The binder covers a surface of its target, a DUF2116 family Zn-ribbon domain-containing protein from Bacteroidota, that combines an exposed strand edge, a helical face with aromatic and aliphatic side chains, and a positively charged patch. The starting design, a 64-residue minibinder, pairs its third strand with that edge and brings acidic residues on its helix to the patch.

Target sequence: MPSQTQPCKHCGRAVKGRTDKRFCNDGCRNQYHNLRNSCQNNYMRQVNHLLQKNRRILAALFIGASRNKTIVHQQLADQGYQFRYYTHETKTQDGPAKFCYEYGYLPLEGDVLLILHQPSVESTIFAG

Starting binder: MELDIKVEELADDLEEGGYKPYTFYAQRKGNEDTRYALFLPAEDEEELEERFEEAKRYFEKLLS

Predicted structure:
């Protein structure tokens, strides 16, 4: 029965032993985890930055609008808003509203977005 | 607290660094209107399992 050789997750060489052994030695294990931690931290920092930028854009639009809290989708995109990233979304009768922390938007007809503010105790939830 | 957690690969914002972004979603049980998102990278199945446990802890802290 073939069974017990797994490639080392860091260097790729065969690792003999129990099926749960995943590294040649502590050195390979440590280097693997250091590289992965560094990559993960960079990615998470980038996403957090984009979420905060999105929040600031929405906040400025919401606070600056005197009557209609609306904007055309392209105008929001032109300010650098990143539509892929959000903290949560909520279904409404008019469709899903997407939020970056306490500010969000709801798509309306035509490429128009309604800017929303969700004042809540939840603004501290996302502080991490 | 009771959470439903799901994971999806969303590949339309691919990084050139060789890892793939995943989106983890959570909803409170009984609240189908609001879902929360967490974006984490993973390279293989073992790492994805680790990210799922991390996402679970994150959502439990976030929504408790």
């Amino acid at each position: 029965m073939p069974s017990q050789t797994q490639p080392c997750k860091h260097c790729g060489r065969a690792v003999k032993g129990r099926t749960d052994k995943r590294f040649c030695n502590d050195g390979c294990r440590n280097q693997y985890h250091n590289l992965r931690n560094s990559c993960q931290n960079n990615y998470m920092r980038q996403v957090n930055h984009l979420l905060q930028k999105n929040r600031r854009i929405l906040a400025a639009l919401f606070i600056g609008a005197s009557r209609n809290k609306t904007i055309v989708h392209q105008q929001l995109a032109d300010q650098g808003y990143q539509f892929r990233y959000y903290t949560h979304e909520t279904k409404t009768q008019d469709g899903p509203a997407k939020f970056c922390y306490e500010y969000g938007y709801l798509p309306l007809e035509g490429d128009v977005l309604l800017i929303l503010h969700q004042p809540s105790v939840e603004s501290t939830i996302f502080a991490g | 607290m009771e959470l439903d957690i799901k994971v999806e690969e969303l590949a339309d914002d691919l990084e050139e660094g060789g890892y793939k972004p995943y989106t983890f979603y959570a909803q409170r049980k009984g609240n189908e209107d609001t879902r929360y998102a967490l974006f984490l990278p993973a390279e293989d199945e073992e790492e994805l399992e680790e990210r799922f446990e991390e996402a679970k802890r994150y959502f439990e802290k976030l929504l408790s």

All structures here are computed, and every effect on binding is a model's judgment of the predicted interface rather than a measurement. Each variant makes one or more swaps in the parent sequence, the best binder so far, and replaces it only by coming out ahead.

## E46D

Does the length of an acidic side chain matter? E46D shortens a binder helix residue that forms salt bridges with target K9 and R22. Predicted binding is unchanged, so the parent sequence stays. The aspartate reaches only R22, which suggests that the link to K9 is dispensable here.

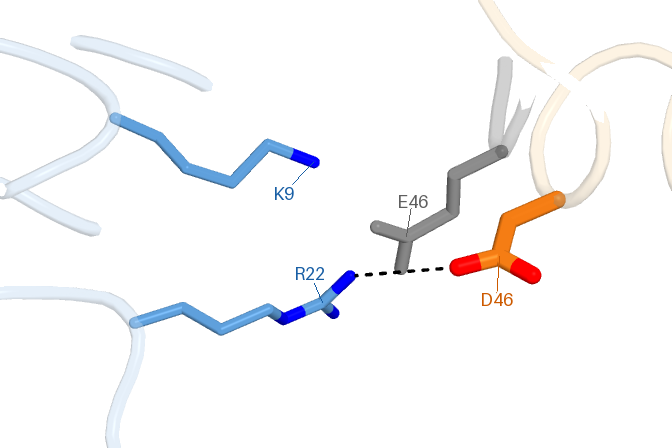
E46D beside target K9 and R22, with the old side chain gray, the new one orange and target residues blue. Each close-up shows one of several predicted models, with close polar atoms joined by dashes; the discussion ignores those that don't recur across predictions.

## E32W/R51H

What if rings replace two charged side chains? In E32W/R51H, the binder's loop glutamate had only grazed target K91, while its helix arginine rested on target Q40. The variant is a poorer predicted binder. Tryptophan still only grazes K91, and histidine scarcely reaches Q40. That lost packing may be the cost, although binder T34 gains contact with target H88 and neither swap is tested alone.

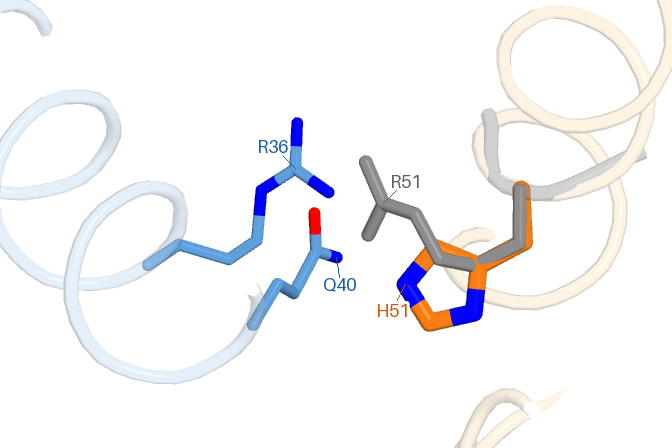
R51H with target R36 and Q40.

## Y19F/F39P

How does the binder respond to changes at two aromatic positions? Y19F/F39P alters a loop tyrosine lying against target Y43 and a third-strand phenylalanine lying against target V47, Y85 and Y86. Predicted binding is reduced. Binder F19 has no stable contact, the proline keeps only V47, and binder L62 leaves target I125. Thinner hydrophobic packing is a plausible cause, and either swap could contribute.

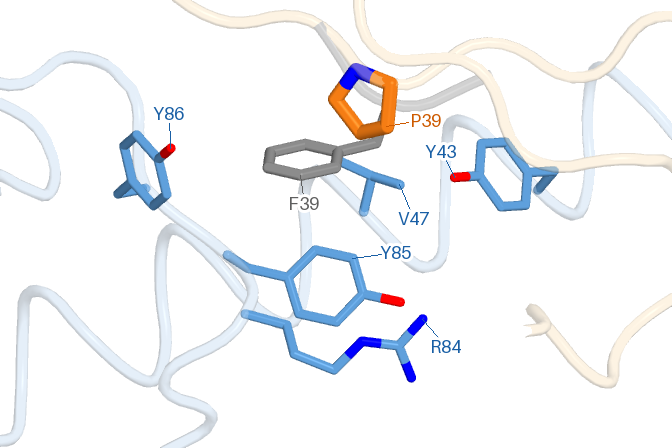
F39P among target Y43, V47, R84, Y85 and Y86.

## F39P/E43M

What happens when the proline has a different partner? F39P/E43M replaces the same phenylalanine along with a binder loop glutamate that has no lasting target contact. This pair underperforms in silico. The proline touches only target Y85, and methionine finds no stable partner, so the missing ring contacts again seem the likely cost.

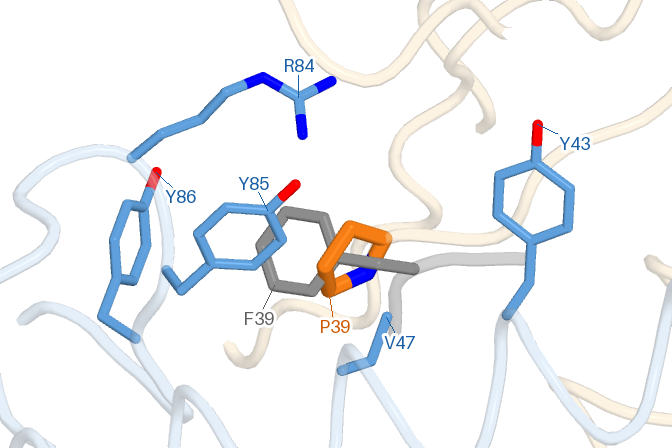
F39P near target Y43, V47, R84, Y85 and Y86.

## L40Q

Can a polar side chain stand in for leucine? L40Q changes a residue of the binder's third strand that sits against target M44. The variant is far less likely to bind, by the model, which cannot place it on the target with confidence. An amide probably suits this greasy spot poorly, though an effect on the binder's own fold is also possible.

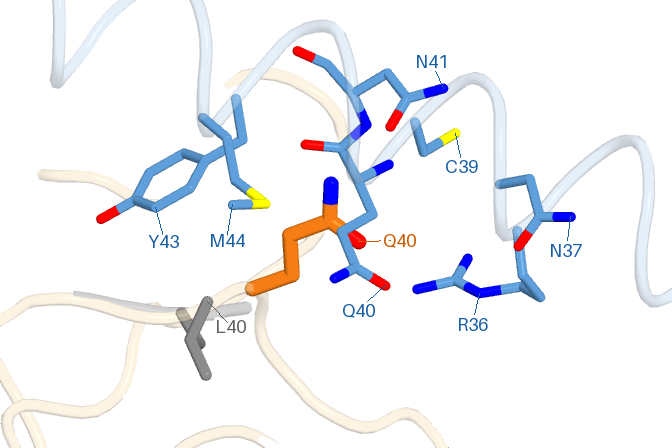
L40Q, laid onto the earlier design's pose, with target residues including Q40, Y43 and M44.

## E43M

What does E43M do alone? The binder's loop glutamate has no regular partner on the target. Predicted binding is improved, and this variant becomes the parent sequence. Methionine settles against target L35, a reasonable match for a flexible nonpolar chain. Binder L14, Y19 and T34 gain contacts with target Q46, C39 and H88, respectively, while binder F39 leaves target Y86. The result also points to proline as the liability in F39P/E43M.

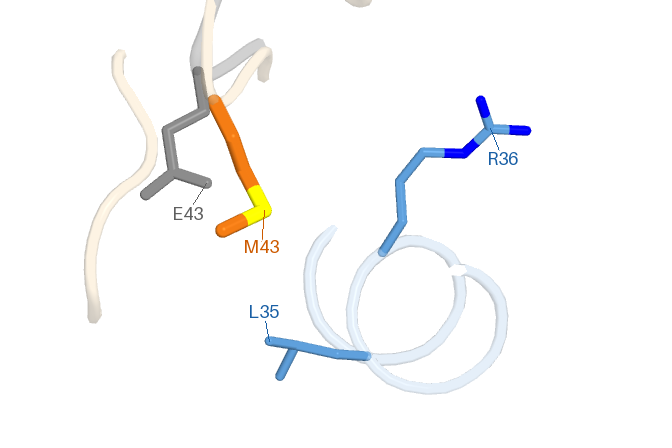
E43M with target L35 and R36.

## A11D

Does an acid near an arginine make a difference? A11D changes a binder loop alanine whose backbone hydrogen-bonds to target R84. The prediction is about level, and alanine stays. Aspartate makes the same backbone bond without adding a salt bridge, so its charge appears to go unused.

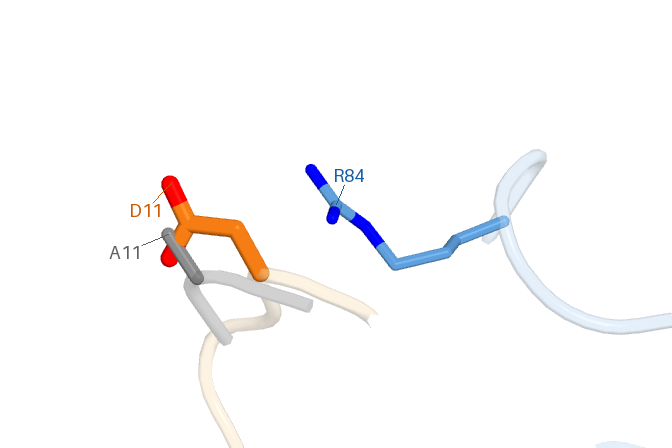
A11D beside target R84.

## P41E

How does a charge fare against the target's helical face? P41E replaces a third-strand proline nestled against target Q40 and Y43. Predicted binding is unchanged, and the swap is not kept. Glutamate retains Y43 and makes a backbone hydrogen bond with Q40. Binder Y19 and Y25 gain contacts while binder L14 loses its hold on target Y43, Q46 and Y85, so the changes may cancel.

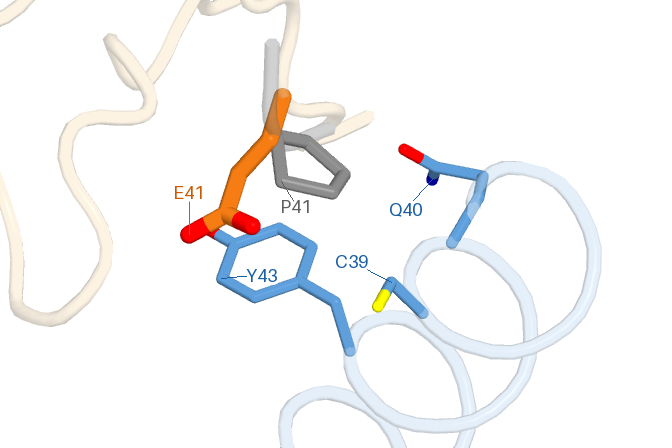
P41E with target C39, Q40 and Y43.

## F39A

What follows from trimming a ring to a methyl group? F39A changes the binder phenylalanine that now contacts target Y43, V47 and Y85. The variant comes out far behind in the prediction. Alanine only brushes target M44 and V47, and binder L14, R51 and L62 lose contacts too. The hydrophobic patch is probably left underfilled.

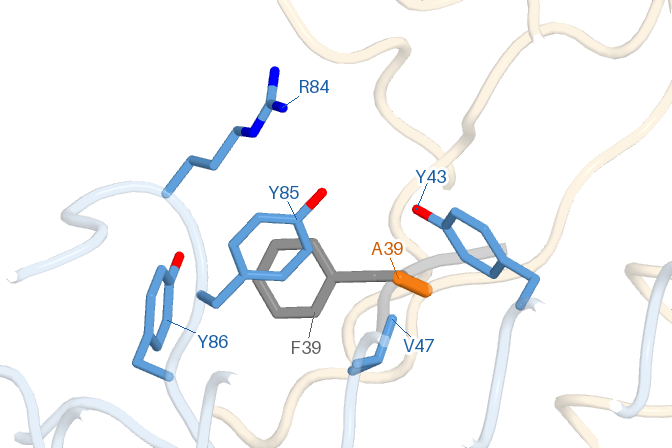
F39A facing target Y43, V47, R84, Y85 and Y86.

## E46L/E47Y

Can uncharged side chains serve at the basic patch? E46L/E47Y replaces binder glutamates that form salt bridges, the first with target K9 and R22, the second with target R36. Predicted binding is reduced. Leucine just skims R22, and tyrosine just skims target H33. Losing the charge pairing is the likely reason, though each swap's share is unknown.

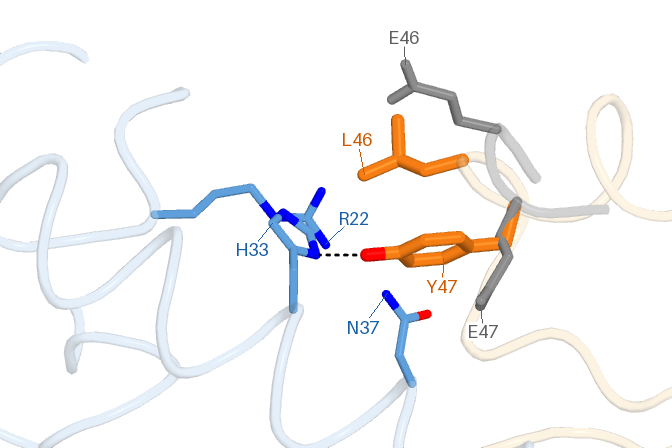
E46L/E47Y with target R22, H33 and N37, the old binder laid onto the new pose.

## T34V/L62I

Do swaps of similar size register? In T34V/L62I, the binder's strand threonine had touched target H88 and hydrogen-bonded to target T90, and its helix leucine had met target I125 and F126. The variant ties in silico and is set aside. Valine leans on T90 and isoleucine keeps I125, apparently enough to substitute for the old contacts.

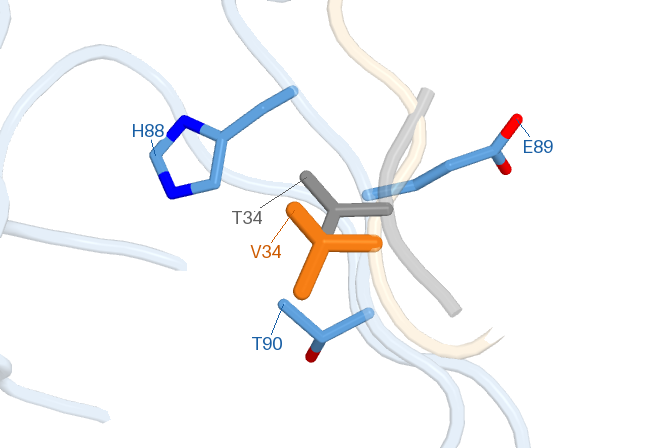
T34V along target H88, E89 and T90.

## F39P/E47D

What about proline together with a shorter acid? F39P/E47D changes the binder ring that contacts target Y43, V47 and Y85, and the glutamate paired with target R36. This is a much poorer predicted binder. Proline keeps V47 and Y85, but aspartate has no stable partner, and binder L10 and L14 lose contacts. Binder L38 gains target M44, seemingly too little to offset losses at both the hydrophobic and basic patches.

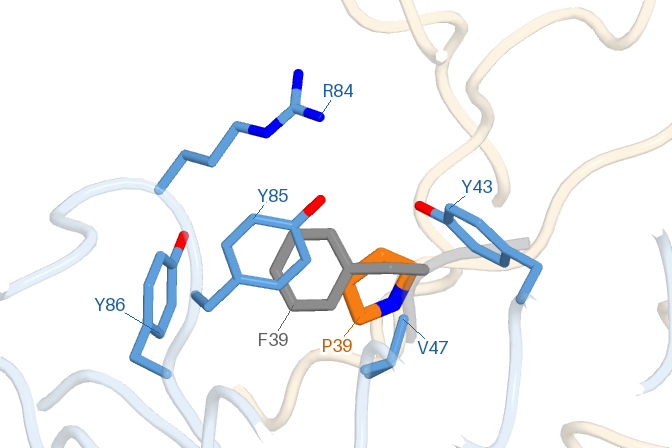
F39P with target Y43, V47, R84, Y85 and Y86.

## L10M/P41I

What comes of exchanging nonpolar residues for other nonpolar ones? L10M/P41I alters a binder loop leucine resting on target R84 and the proline against target Q40 and Y43. The variant outperforms in silico and becomes the parent sequence.

Methionine keeps R84. Isoleucine covers target C39 as well as Q40 and Y43, and makes a backbone hydrogen bond with Q40. Nearby, binder Y19 trades target Y43 for a hydrogen bond to target R36. Since P41E also made a backbone bond to Q40 without a gain, the broader nonpolar packing may matter more, but L10M could share the credit.

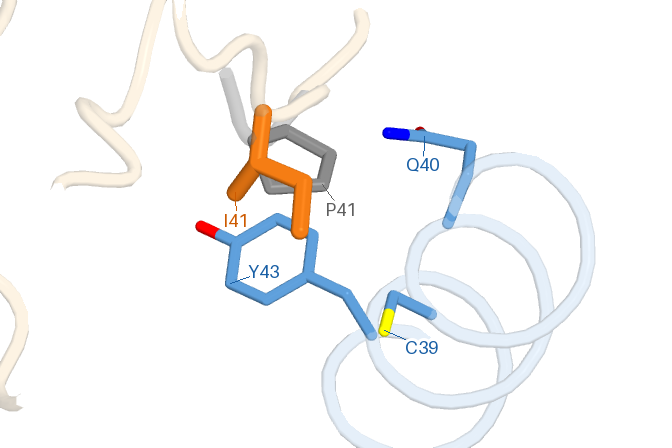
P41I against target C39, Q40 and Y43.

## L38H

Does histidine change the role of a strand position? L38H replaces a binder leucine with no persistent target contact. Predicted binding is unchanged, so leucine remains. Histidine only brushes target M44, probably too lightly to matter.

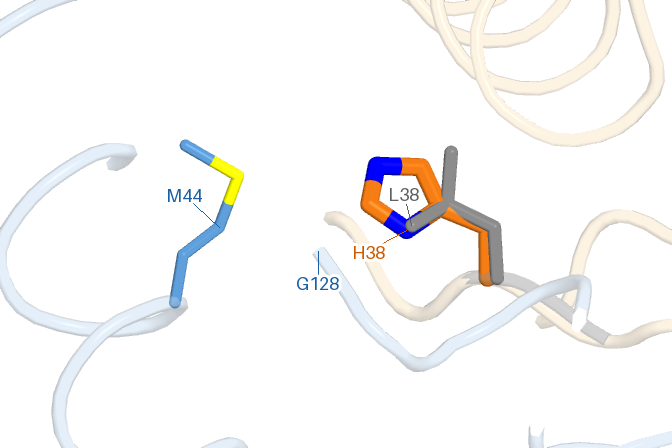
L38H near target M44 and G128.

## P21W/I41T

How do a large ring and a small polar residue combine? P21W/I41T changes a second-strand proline that grazes target Y43 and R84, and the isoleucine covering target C39, Q40 and Y43. The variant comes out behind in the prediction. Tryptophan reaches target Y43 and V47, while binder F39 loses V47. Threonine hydrogen-bonds to Q40 but keeps its packing only with Y43. Competition for V47, reduced nonpolar cover, or both could be responsible.

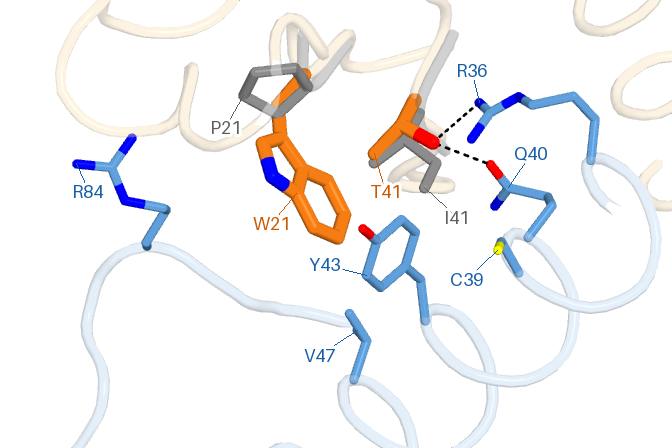
P21W/I41T with target R36, C39, Q40, Y43, V47 and R84.

## Y25F

What does a hydroxyl contribute? Y25F removes it from a second-strand tyrosine that hydrogen-bonds to target Y86. The variant is about as likely to bind, by the model, and is not carried forward. Phenylalanine lies against Y86 instead, perhaps an even trade, although binder Y19 also loses its bond to target R36.

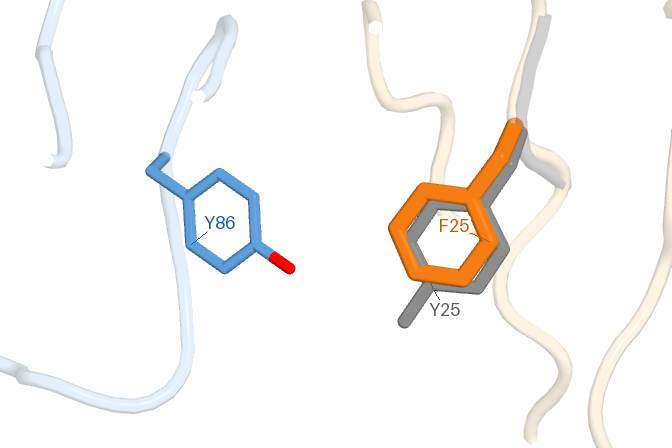
Y25F beside target Y86.

## T34L/E50N

What if the binder gives up a hydroxyl and a charge? T34L/E50N changes the threonine contacting target H88 and T90, and a helix glutamate that hardly reaches target H33. Predicted binding is unchanged, and the parent sequence stands. Leucine keeps H88 without the T90 hydrogen bond, and asparagine has no stable contact. Gains elsewhere, including a salt bridge from binder D44 to target R36, may compensate.

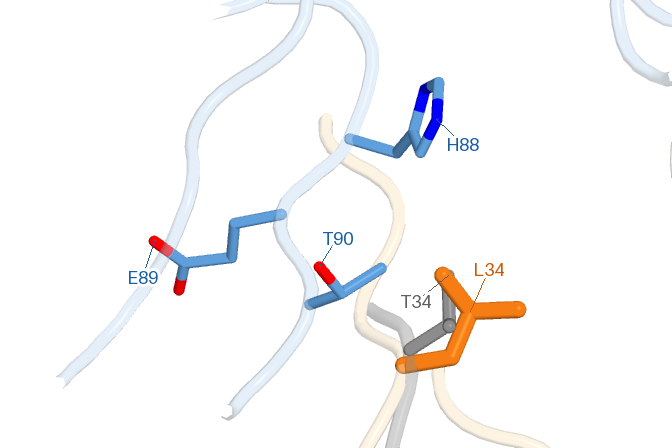
T34L along target H88, E89 and T90.

## L38F

Does a larger hydrophobic residue behave differently at binder position 38? L38F replaces the leucine that makes no lasting target contact. The prediction is again level, and leucine is retained. Like histidine, phenylalanine only skims target M44, suggesting that this position lies at the margin of the interface.

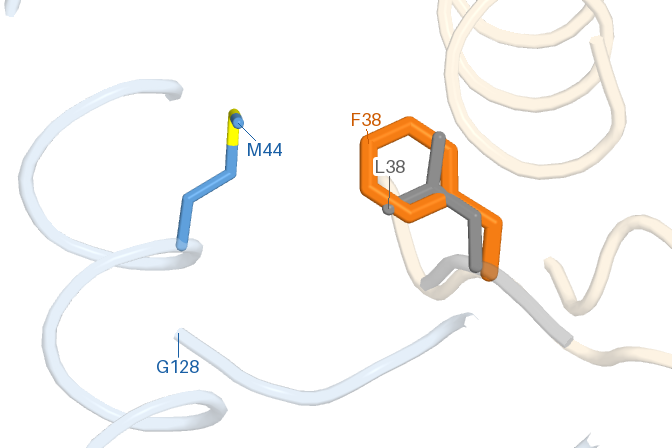
L38F near target M44 and G128.

## F39P/E47D with M10 and I41

How does F39P/E47D fare in the present parent sequence? Here binder F39 contacts target V47, Y85 and Y86, and binder E47 rests on target R36 without a salt bridge. Predicted binding is improved, and both swaps are kept.

Proline now fits against target Y43, M44, V47 and F126, with a backbone hydrogen bond to target Q40, and aspartate forms a salt bridge with R36. Binder D12 moves from target R84 to target Y43 and Y85, while binder Y19 and Y25 lose hydrogen bonds. Only L10M/P41I separates this variant from the earlier one that fell far behind, so those swaps presumably let the strand sit in a way that suits the pair.

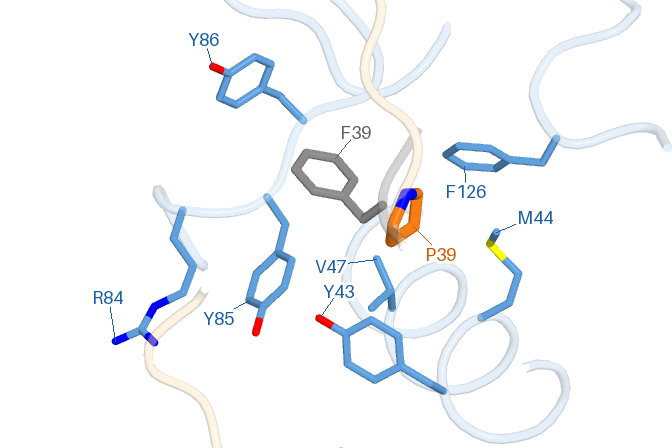
F39P among target Y43, M44, V47, R84, Y85, Y86 and F126.

## What this target wants

The best design carries L10M/F39P/P41I/E43M/E47D. It is a far better predicted binder than the start, and its interface is modelled with confidence.

Final binder: MELDIKVEEMADDLEEGGYKPYTFYAQRKGNEDTRYALPLIAMDEEDLEERFEEAKRYFEKLLS

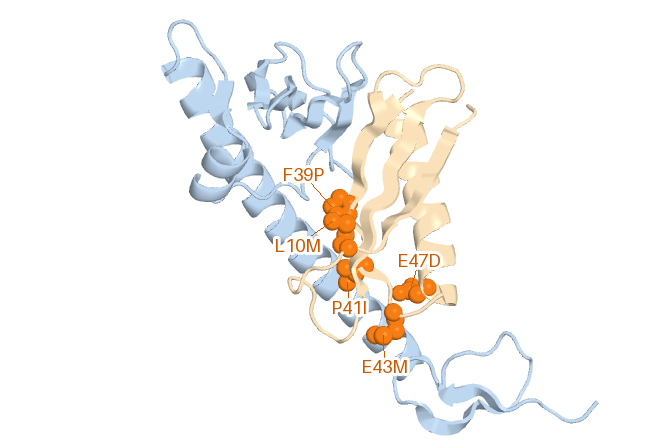
The final complex, with the target pale blue, the binder pale orange and side chains that differ from the start as orange spheres.

The predictions favor a binder that pairs with the target's exposed strand. Binder D33, R35 and A37 make backbone hydrogen bonds with target K91, E89 and T87 in both the starting and final designs. Side-chain identity seems less important at binder positions 11, 25, 34 and 38, where the variants tried come out level.

On the helical face, the predictions favor nonpolar side chains: leucine at binder position 40, isoleucine at 41 (introduced with methionine at 10) and methionine at 43, although L40 and M43 show no steady target contact in the final complex. Position 39 needs to cover the patch around target V47. Phenylalanine does so in the earlier designs, while proline is favored only in the variant that also has M10, I41 and D47. At the basic patch, acids at binder positions 46 and 47 complement target K9, R22 and R36.

The predictions argue against glutamine at binder position 40, alanine at 39, and removing the acids at 46 and 47 together. They also warn against treating a verdict on a swap as permanent, because what suits this surface depends on the neighboring binder residues.